# Editing a nanobody against a bacterial N-acetyltransferase

A histidine sits in a surface loop of this bacterial N-acetyltransferase, offering a ring that can both pack against a partner and form hydrogen bonds. It belongs to the site approached by our binder, a nanobody of 113 residues. Every structure and binding outcome described here is a computational prediction, not a measurement.

Target sequence: MKNGFTISTDKNKLDVDTIHDYLCNRSYWGKGRTIEVVQKSIDHSLCFGVYDENDHFFGFARVVTDYTVFAYLMDLFILEPYRNRGIGKKLVDHIVNDASFTDIRFWRLDTMDAHGLYRKYGFKEPARPERIMEKRKISN

Starting nanobody: QVQLQESGGGLVQAGGSLRLSCAASGNISRINLVGWYRQAPGKEREFVAAIYKDGNALYADSVKGRFTISRDNAKNTVYLQMNSLKPEDTAVYYCASPTGRYWGQGTQVTVSS

Modelled complex:
């Protein structure tokens, strides 16, 4: 089945309202983000939009990167009506093989439940987890 | 602000038909993609069908050919015609947007063998 979809990095095509609503209502990681925060995140990332043959936006991901050493894959989703068609896998494949990233030394991401998907593209648990530190903003 | 309310559920024998309605309290044309989801006890919610305001419809494989979604923007209503019902179609059916911003209370559909 040829799935009549395209992947584009043209930020002018992004459905920012849909991205915001999904992150706030359906994602486990994006609750509480304002549309202004979402827009700023888009402005400072390489963003991938997924569109069906009628140009309907239905999927998204963004990469925070310096294009030479480090890339962090974030906010990947496919809207439910388009799931179970292998599109999420194809999106990850497209991103990790994008020509912009041929020099990237390492990639990172956080996932609660998609470890099997990302293992197919060489992601593993950190080899040296004791070297990874985080600081979280304290909520008031 | 749009609120969604489902109706039309009930008890039906296998092979039967039901028509679900989803009435919007606001202008449903503000919601580009509206659809139906279902959840059976102990199972994850699953996609059933969705329709764009331009009339383009999407269906889960499990309901293709048996269910038809339609949309009447003038009446602020989305419909799900369910034919050839099977016991595995038993679930609470929700009208919702795929982003989760708009979500109904659900209507029970029970298909007996």
């Amino acid at each position: 089945m040829k799935n009549g979809f395209t992947i584009s990095t043209d930020k002018n095509k992004l459905d920012v309202d849909t991205i915001h609503d999904y992150l706030c209502n359906r994602s486990y990681w994006g609750k509480g983000r304002t549309i202004e925060v979402v827009q700023k995140s888009i402005d400072h990332s390489l963003c991938f939009g997924v569109y069906d043959e009628n140009d309907h936006f239905f999927g998204f991901a963004r990469v925070v990167t310096d294009y030479t050493v480090f890339a962090y894959l974030m906010d990947l989703f496919i809207l439910e009506p388009y799931r179970n068609r292998g599109i999420g896998k194809k999106l990850v494949d497209h991103i990790v093989n994008d020509a912009s990233f041929t020099d990237i030394r390492f990639w990172r991401l956080d996932t609660m439940d998609a470890h099997g998907l990302y293992r197919k593209y060489g992601f593993k648990e950190p080899a040296r987890p004791e070297r990874i530190m985080e600081k979280r903003k304290i909520s008031n | 602000q749009v609120q969604l309310q489902e109706s039309g559920g009930g008890l039906v024998q296998a092979g039967g038909s039901l028509r679900l309605s989803c009435a919007a309290s606001g202008n449903i044309s503000r919601i580009n993609l509206v659809g139906w989801y279902r959840q059976a006890p102990g199972k994850e919610r699953e996609f059933v069908a969705a329709i764009y305001k331009d009339g383009n419809a999407l269906y889960a494989d499990s309901v293709k050919g048996r269910f038809t979604i339609s949309r009447d923007n003038a009446k602020n209503t989305v419909y799900l015609q369910m034919n050839s019902l099977k016991p595995e179609d038993t679930a609470v059916y929700y009208c919702a947007s795929p982003t989760g911003r708009y979500w109904g209370q659900g209507t029970q559909v029970t298909v007996s063998s």

Numbering runs sequentially along each chain, without an antibody scheme. In the starting model, the binder's CDR2 loop meets target H56 and Y82, while its CDR3 reaches target D21, R26 and P81. Binder framework residues Y37 and F47 rest on target E80 and P81, respectively.

All edits are to the binder. Each variant is built on and compared with the incumbent, the best design so far.

## L33I/T99F/G100A

In CDR1, binder L33 grazes target P81. In CDR3, T99 lies against target D21, and G100 brushes target N25 and R26.

Predicted affinity falls sharply, and the starting design stays. The variant has no reliable binding mode. Larger side chains at 99 and 100 may crowd the target helix, but the effects of the edits cannot be separated.

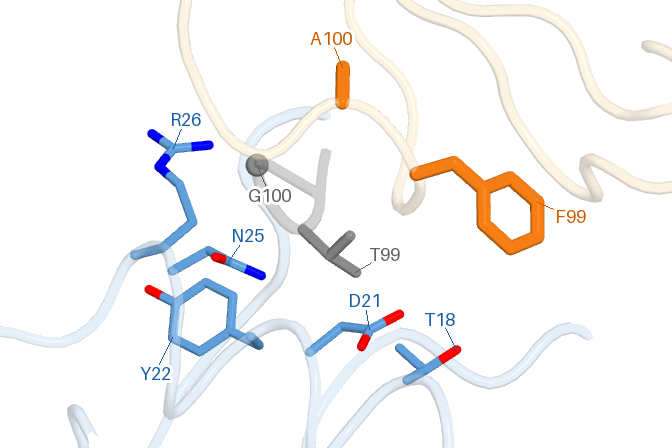
T99F/G100A overlaid on the earlier pose near target D21, N25 and R26, with old side chains gray, new ones orange and target residues blue. These views use one predicted model apiece and draw its polar contacts as dashes; the description keeps to bonds found in a majority of the models.

## L33Y/Y52W/R101Y

Binder L33 lightly touches target P81, Y52 packs against target H56 and hydrogen-bonds to target Y82, and R101 forms a salt bridge with target D21.

These edits are predicted to impair binding severely and are dropped. The model cannot place the binder with confidence. Tyrosine at 101 gives up the charge pairing, which is one possible cause; the added bulk at 33 or 52 is another.

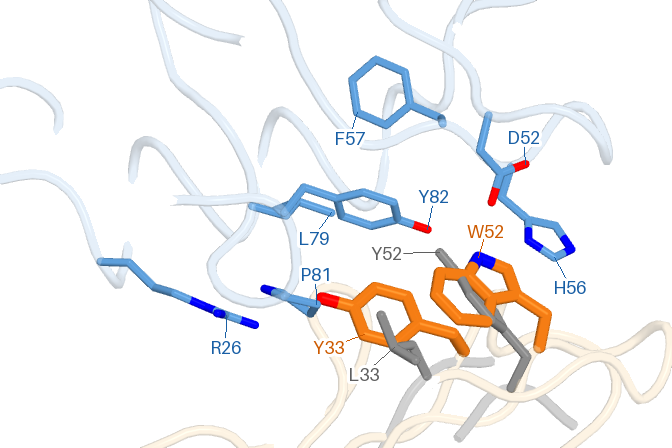
Y52W/L33Y beside target H56, P81 and Y82.

## N56Y/P98E/R101K

Binder N56 rests on target H56. P98 packs against target P81 and makes a backbone hydrogen bond to target R26, while R101 pairs with target D21.

The variant outperforms the start in silico and becomes the incumbent. Y56 stays against target H56 and adds a hydrogen bond to target E53. E98 trades the proline's contacts for packing on target L79, and K101 keeps the salt bridge. Tyrosine's longer reach may help, though no edit can be credited alone.

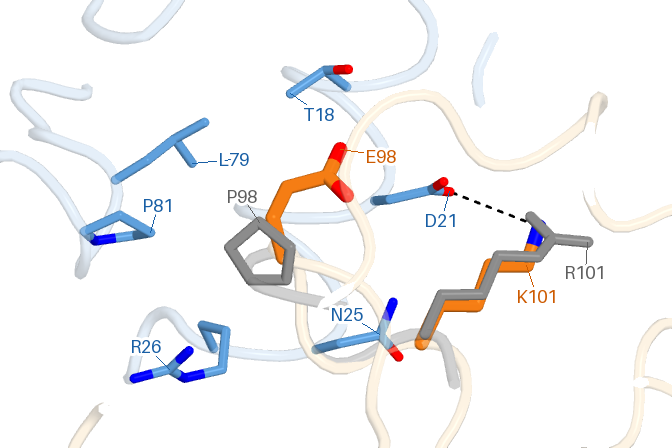
P98E/R101K among target D21, R26, L79 and P81.

## Y56T/E98K/K101H

Binder Y56 contacts target E53 and H56, E98 leans on target L79, and K101 bridges to target D21.

The set is predicted to destabilize the complex greatly and is discarded. No dependable pose emerges. Histidine is mostly uncharged at neutral pH, so it probably replaces lysine poorly opposite an aspartate. The charge reversal at 98 and the shorter side chain at 56 could also contribute.

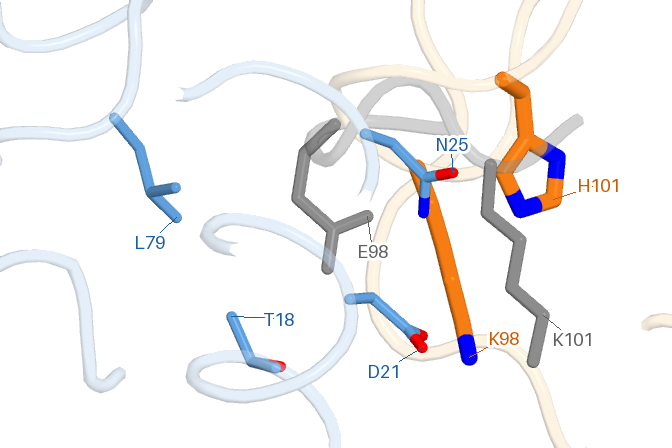
E98K/K101H overlaid on the earlier pose, near target D21 and L79.

## D54L/L58G/E98D

In CDR2, binder D54 hydrogen-bonds to target H56, and L58 covers target P81 and Y82. E98 in CDR3 touches target L79.

This variant is predicted to bind far more weakly, so the incumbent stands. Its placement is uncertain. Leucine's side chain cannot hydrogen-bond, glycine removes a nonpolar surface, and aspartate has less reach than glutamate; any of these could matter.

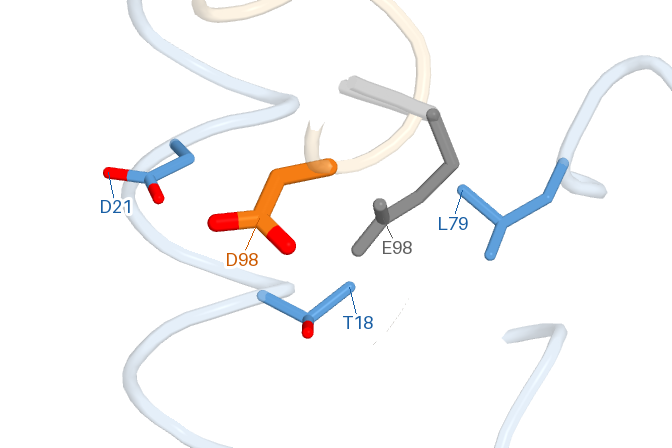
E98D overlaid on the earlier pose, with target T18, D21 and L79.

## E98I

Binder E98 holds a charged side chain against the nonpolar target L79.

Predicted affinity rises steeply, and I98 is carried forward. Isoleucine packs against target P81 and restores the backbone hydrogen bond to target R26. Binder Y37 also gains a hydrogen bond to target E80. A hydrocarbon side chain probably suits this nonpolar patch better than a carboxylate, which is costly to shield from water.

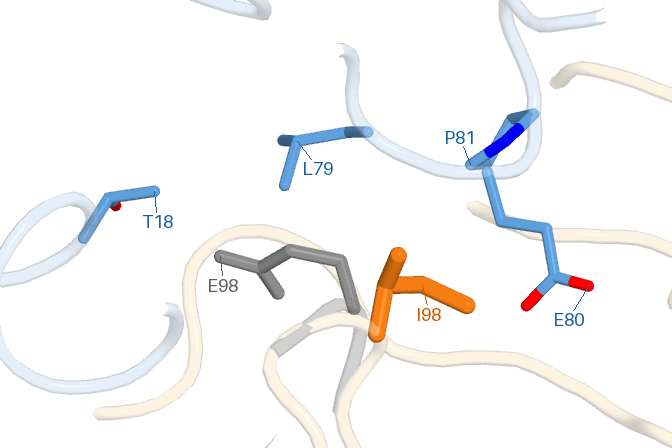
E98I beside target L79, E80 and P81.

## T99K

Binder T99 nestles against T18 and D21 on the target helix.

The edit is predicted to impair binding heavily and is rejected. No convincing complex forms, even though lysine might seem a good partner for an aspartate. The space may suit only a compact residue, and binder K101 already supplies a positive charge there.

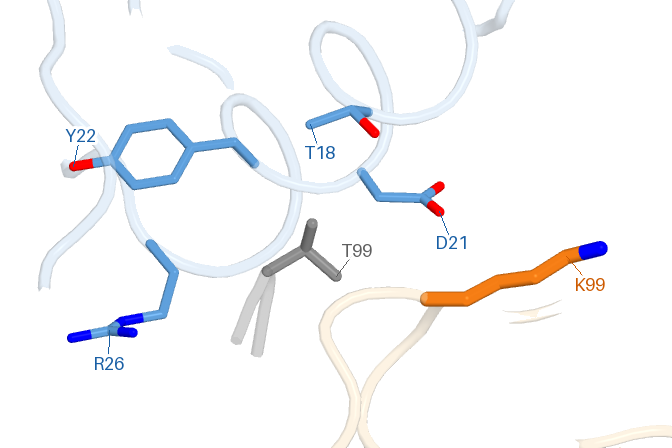
T99K overlaid on the earlier pose, near target T18, D21 and Y22.

## K101R

Binder K101 both packs against target D21 and forms a salt bridge with it.

Arginine underperforms lysine in silico, so K101 stays. R101 makes the same kinds of contact, which leaves the difference unexplained. Conserving a charge does not guarantee an equivalent prediction.

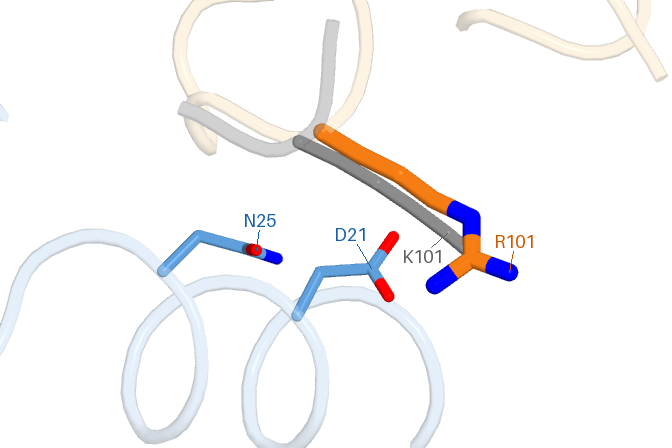
K101R next to target D21 and N25.

## Y52T/G100W

Binder Y52 lies against target H56 and Y82 and hydrogen-bonds to the latter. G100 just reaches target N25 and R26.

Predicted affinity falls a long way, and neither edit is kept. The binder finds no well-defined position. Threonine probably cannot span the surface that the aromatic ring covers, while tryptophan may be too large for the glycine's place.

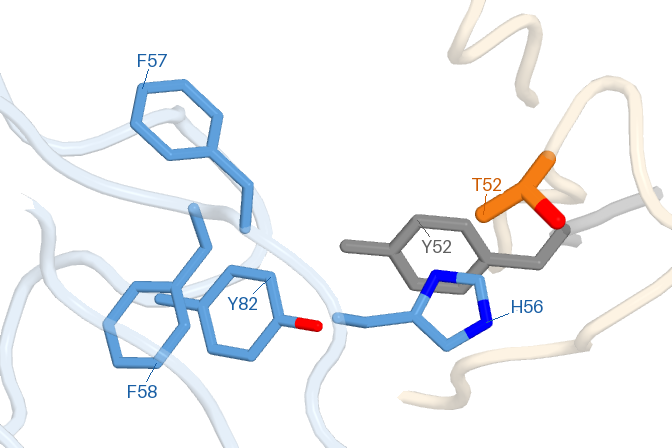
Y52T near target H56, F57 and Y82.

## Y56V

In the incumbent, binder Y56 packs against target H56.

Predicted affinity is essentially unchanged, and the incumbent keeps its place. V56 still touches the histidine, although binder F47 loses its packing on target E80 and K101 its packing on target D21. Position 56 apparently does not need an aromatic ring.

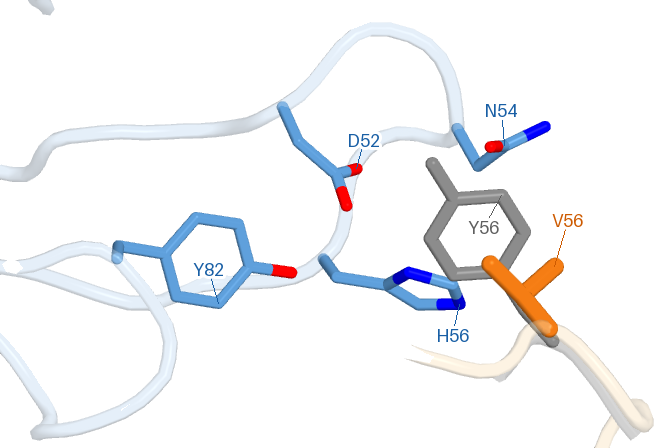
Y56V beside target N54 and H56.

## Y52T/T99R

Binder Y52 engages target H56 and Y82, while T99 sits on target T18 and D21.

The pair is predicted to destabilize the complex markedly and is set aside. There is no trustworthy pose to inspect. Arginine may repeat lysine's problem at 99, placing a long cation in a small space, and losing the ring at 52 may compound it.

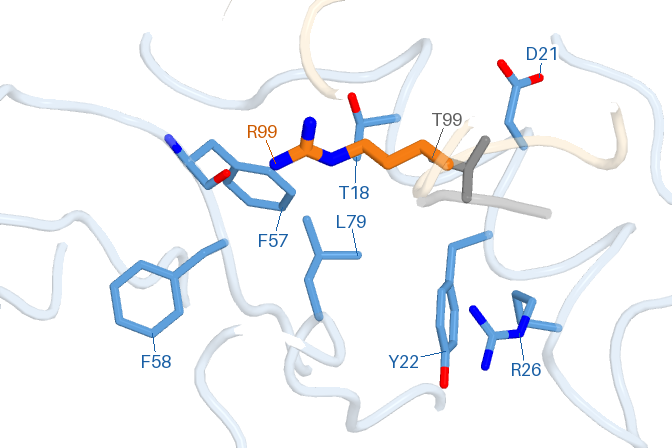
T99R overlaid on the earlier pose, near target T18, D21 and R26.

## D54L/Y56K

Both binder residues meet target H56, D54 through a hydrogen bond and Y56 through packing.

The variant is predicted to bind much more weakly and goes no further. Its binding mode is unresolved. Both variants carrying L54 have fared badly, suggesting that the hydrogen bond matters, but other edits accompany it each time.

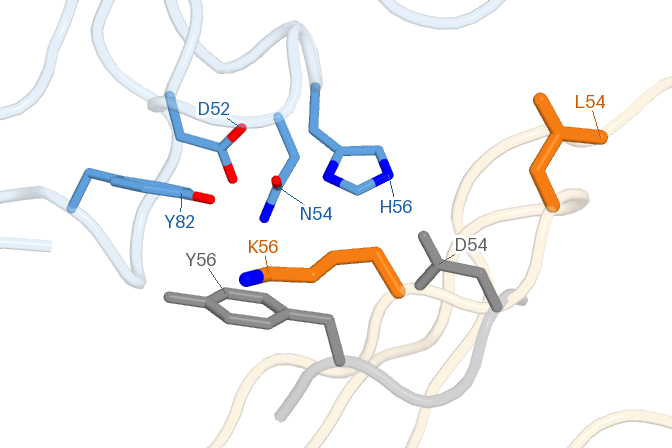
Y56K/D54L around target N54 and H56.

## V34M/Y52W/K101R

Binder V34 in CDR1 has no consistent target contact. Y52 touches target H56 and Y82, and K101 pairs with target D21.

The variant performs about as well as the incumbent in silico and is not adopted. M34 likewise makes no lasting contact, W52 and R101 preserve their predecessors' interactions, and binder A50 gains packing on target P81. Since K101R alone is unfavorable, one or both of the other edits may be offsetting it.

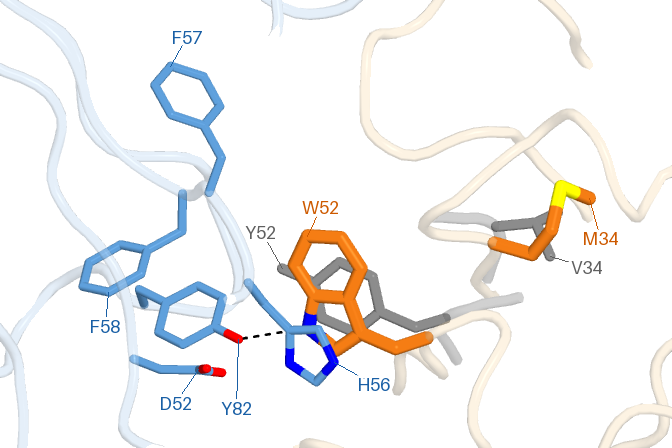
Y52W/V34M with target H56, F57 and Y82.

## L33K/Y52T

Binder L33 skims target L79 and P81, and Y52 rests on target H56 and Y82.

These edits are predicted to impair binding drastically, leaving the incumbent in place. The model settles on no clear arrangement. Every variant with T52 has behaved this way, which points to the missing ring, though a lysine beside nonpolar target residues may also be costly.

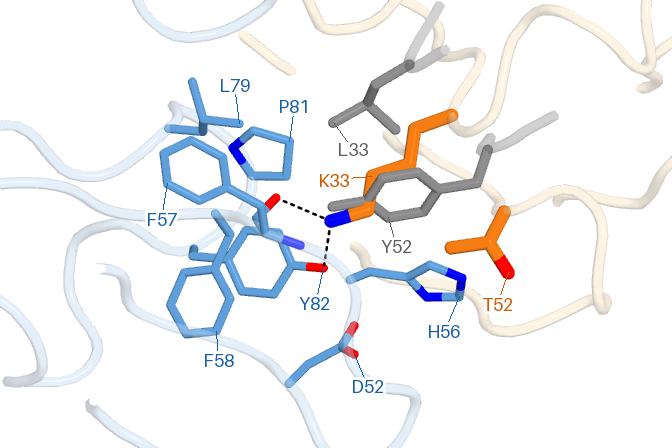
Y52T/L33K near target H56, L79, P81 and Y82.

## Y52W/D54Q/L58V

Binder Y52 contacts target H56 and Y82, D54 hydrogen-bonds to target H56, and L58 lies across target P81 and Y82.

The variant underperforms by a wide margin in silico and is dropped. All the edited positions keep their contacts, and only binder F47's packing on target E80 disappears, so the contacts explain little. Because W52 is tolerated in another variant, suspicion falls on the lost charge at 54 or the shorter side chain at 58.

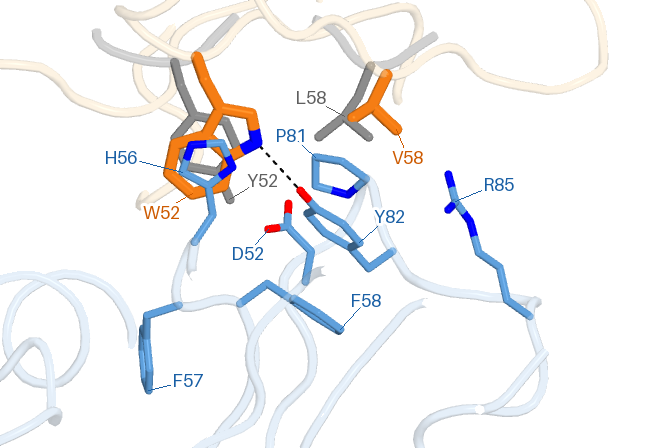
Y52W/L58V against target H56, P81 and Y82.

## Y52K

The ring of binder Y52 packs against target H56 and Y82, with a hydrogen bond to Y82.

Predicted affinity falls dramatically, and tyrosine stays. No credible pose remains. This lone edit ties the loss to position 52: a flexible, charged chain is probably a poor substitute for a flat surface against the target's rings.

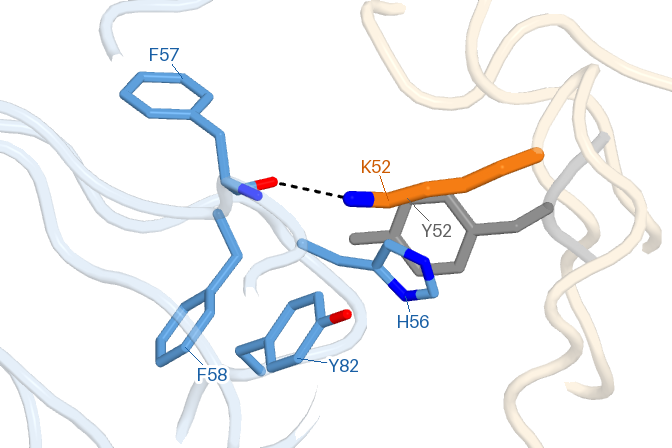
Y52K beside target H56, F57 and Y82.

## Y52A/Y56E

Binder Y52 and Y56 both lie against target H56, and Y52 also engages target Y82.

The edits are predicted to destabilize the complex severely and are not retained. The binder's position becomes uncertain. Alanine removes the ring at 52, as the unfavorable threonine and lysine do, while glutamate at 56 may add repulsion near target D52 and E53.

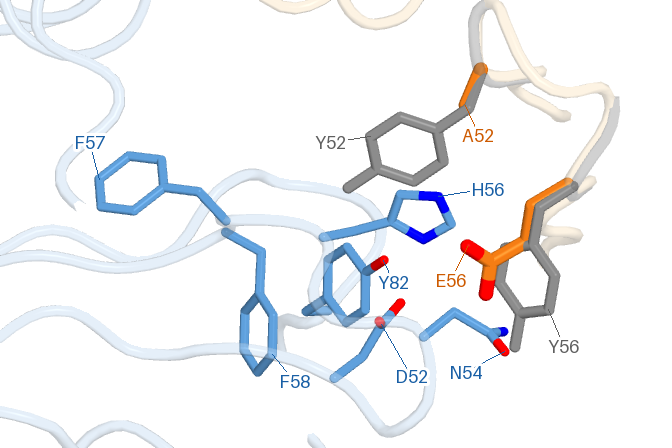
Y56E/Y52A overlaid on the earlier pose, near target D52, H56 and Y82.

## Y52W/Y56V

Binder Y52 packs on target H56 and Y82 and hydrogen-bonds to Y82, while Y56 touches target H56.

This variant is predicted to bind more tightly and becomes the incumbent. W52 keeps the packing and now hydrogen-bonds to both target H56 and Y82. V56 stays on the histidine, and binder A50 gains contact with target P81. Y56V alone is neutral, so the gain appears to need tryptophan, perhaps with the smaller valine giving it room.

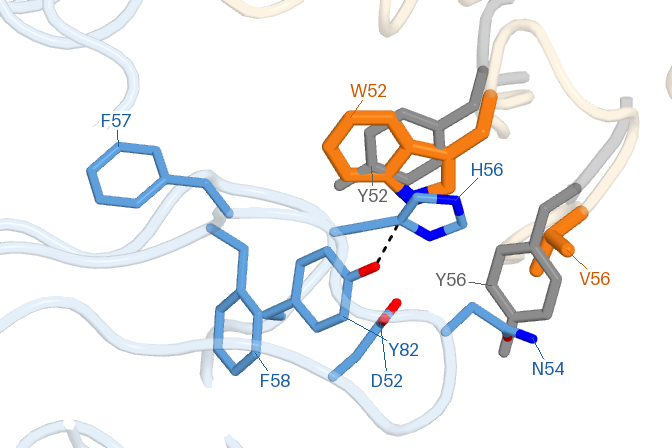
Y52W/Y56V around target H56, F57 and Y82.

## The resulting design

The best design overall carries Y52W/N56V/P98I/R101K relative to the start. It is predicted to bind far more tightly than the starting nanobody, with a confidently modelled interface.

Final sequence: QVQLQESGGGLVQAGGSLRLSCAASGNISRINLVGWYRQAPGKEREFVAAIWKDGVALYADSVKGRFTISRDNAKNTVYLQMNSLKPEDTAVYYCASITGKYWGQGTQVTVSS

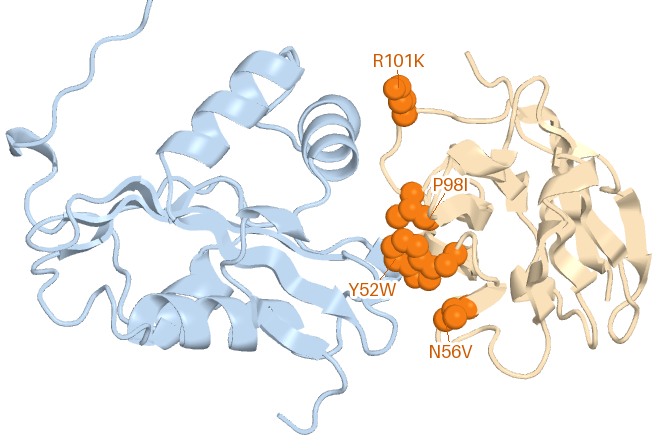
The whole final complex, with the target pale blue, the binder pale orange and the side chains that differ from the start as orange spheres.

## What this target wants from a binder

The predictions favor a large aromatic at binder position 52, packing and hydrogen-bonding against target H56 and Y82. The best arrangement found is tryptophan there, with valine at 56 and D54 hydrogen-bonded to the histidine. Every variant with a nonaromatic residue at 52 fares poorly.

Around target P81, they favor nonpolar surfaces from binder F47, A50, L58 and I98. Isoleucine in place of glutamate at 98 is the clearest single gain. Its backbone hydrogen-bonds to target R26, while framework Y37 hydrogen-bonds to target R26 and E80.

At the target helix, they favor compact T99 against T18 and D21, and a positive residue at binder position 101 to pair with D21, preferably lysine. Avoid long cations at 99 and charge at 98. Replacing binder L33, D54, L58 or G100 also looks risky, although those edits appear only in combinations and their individual costs remain unknown.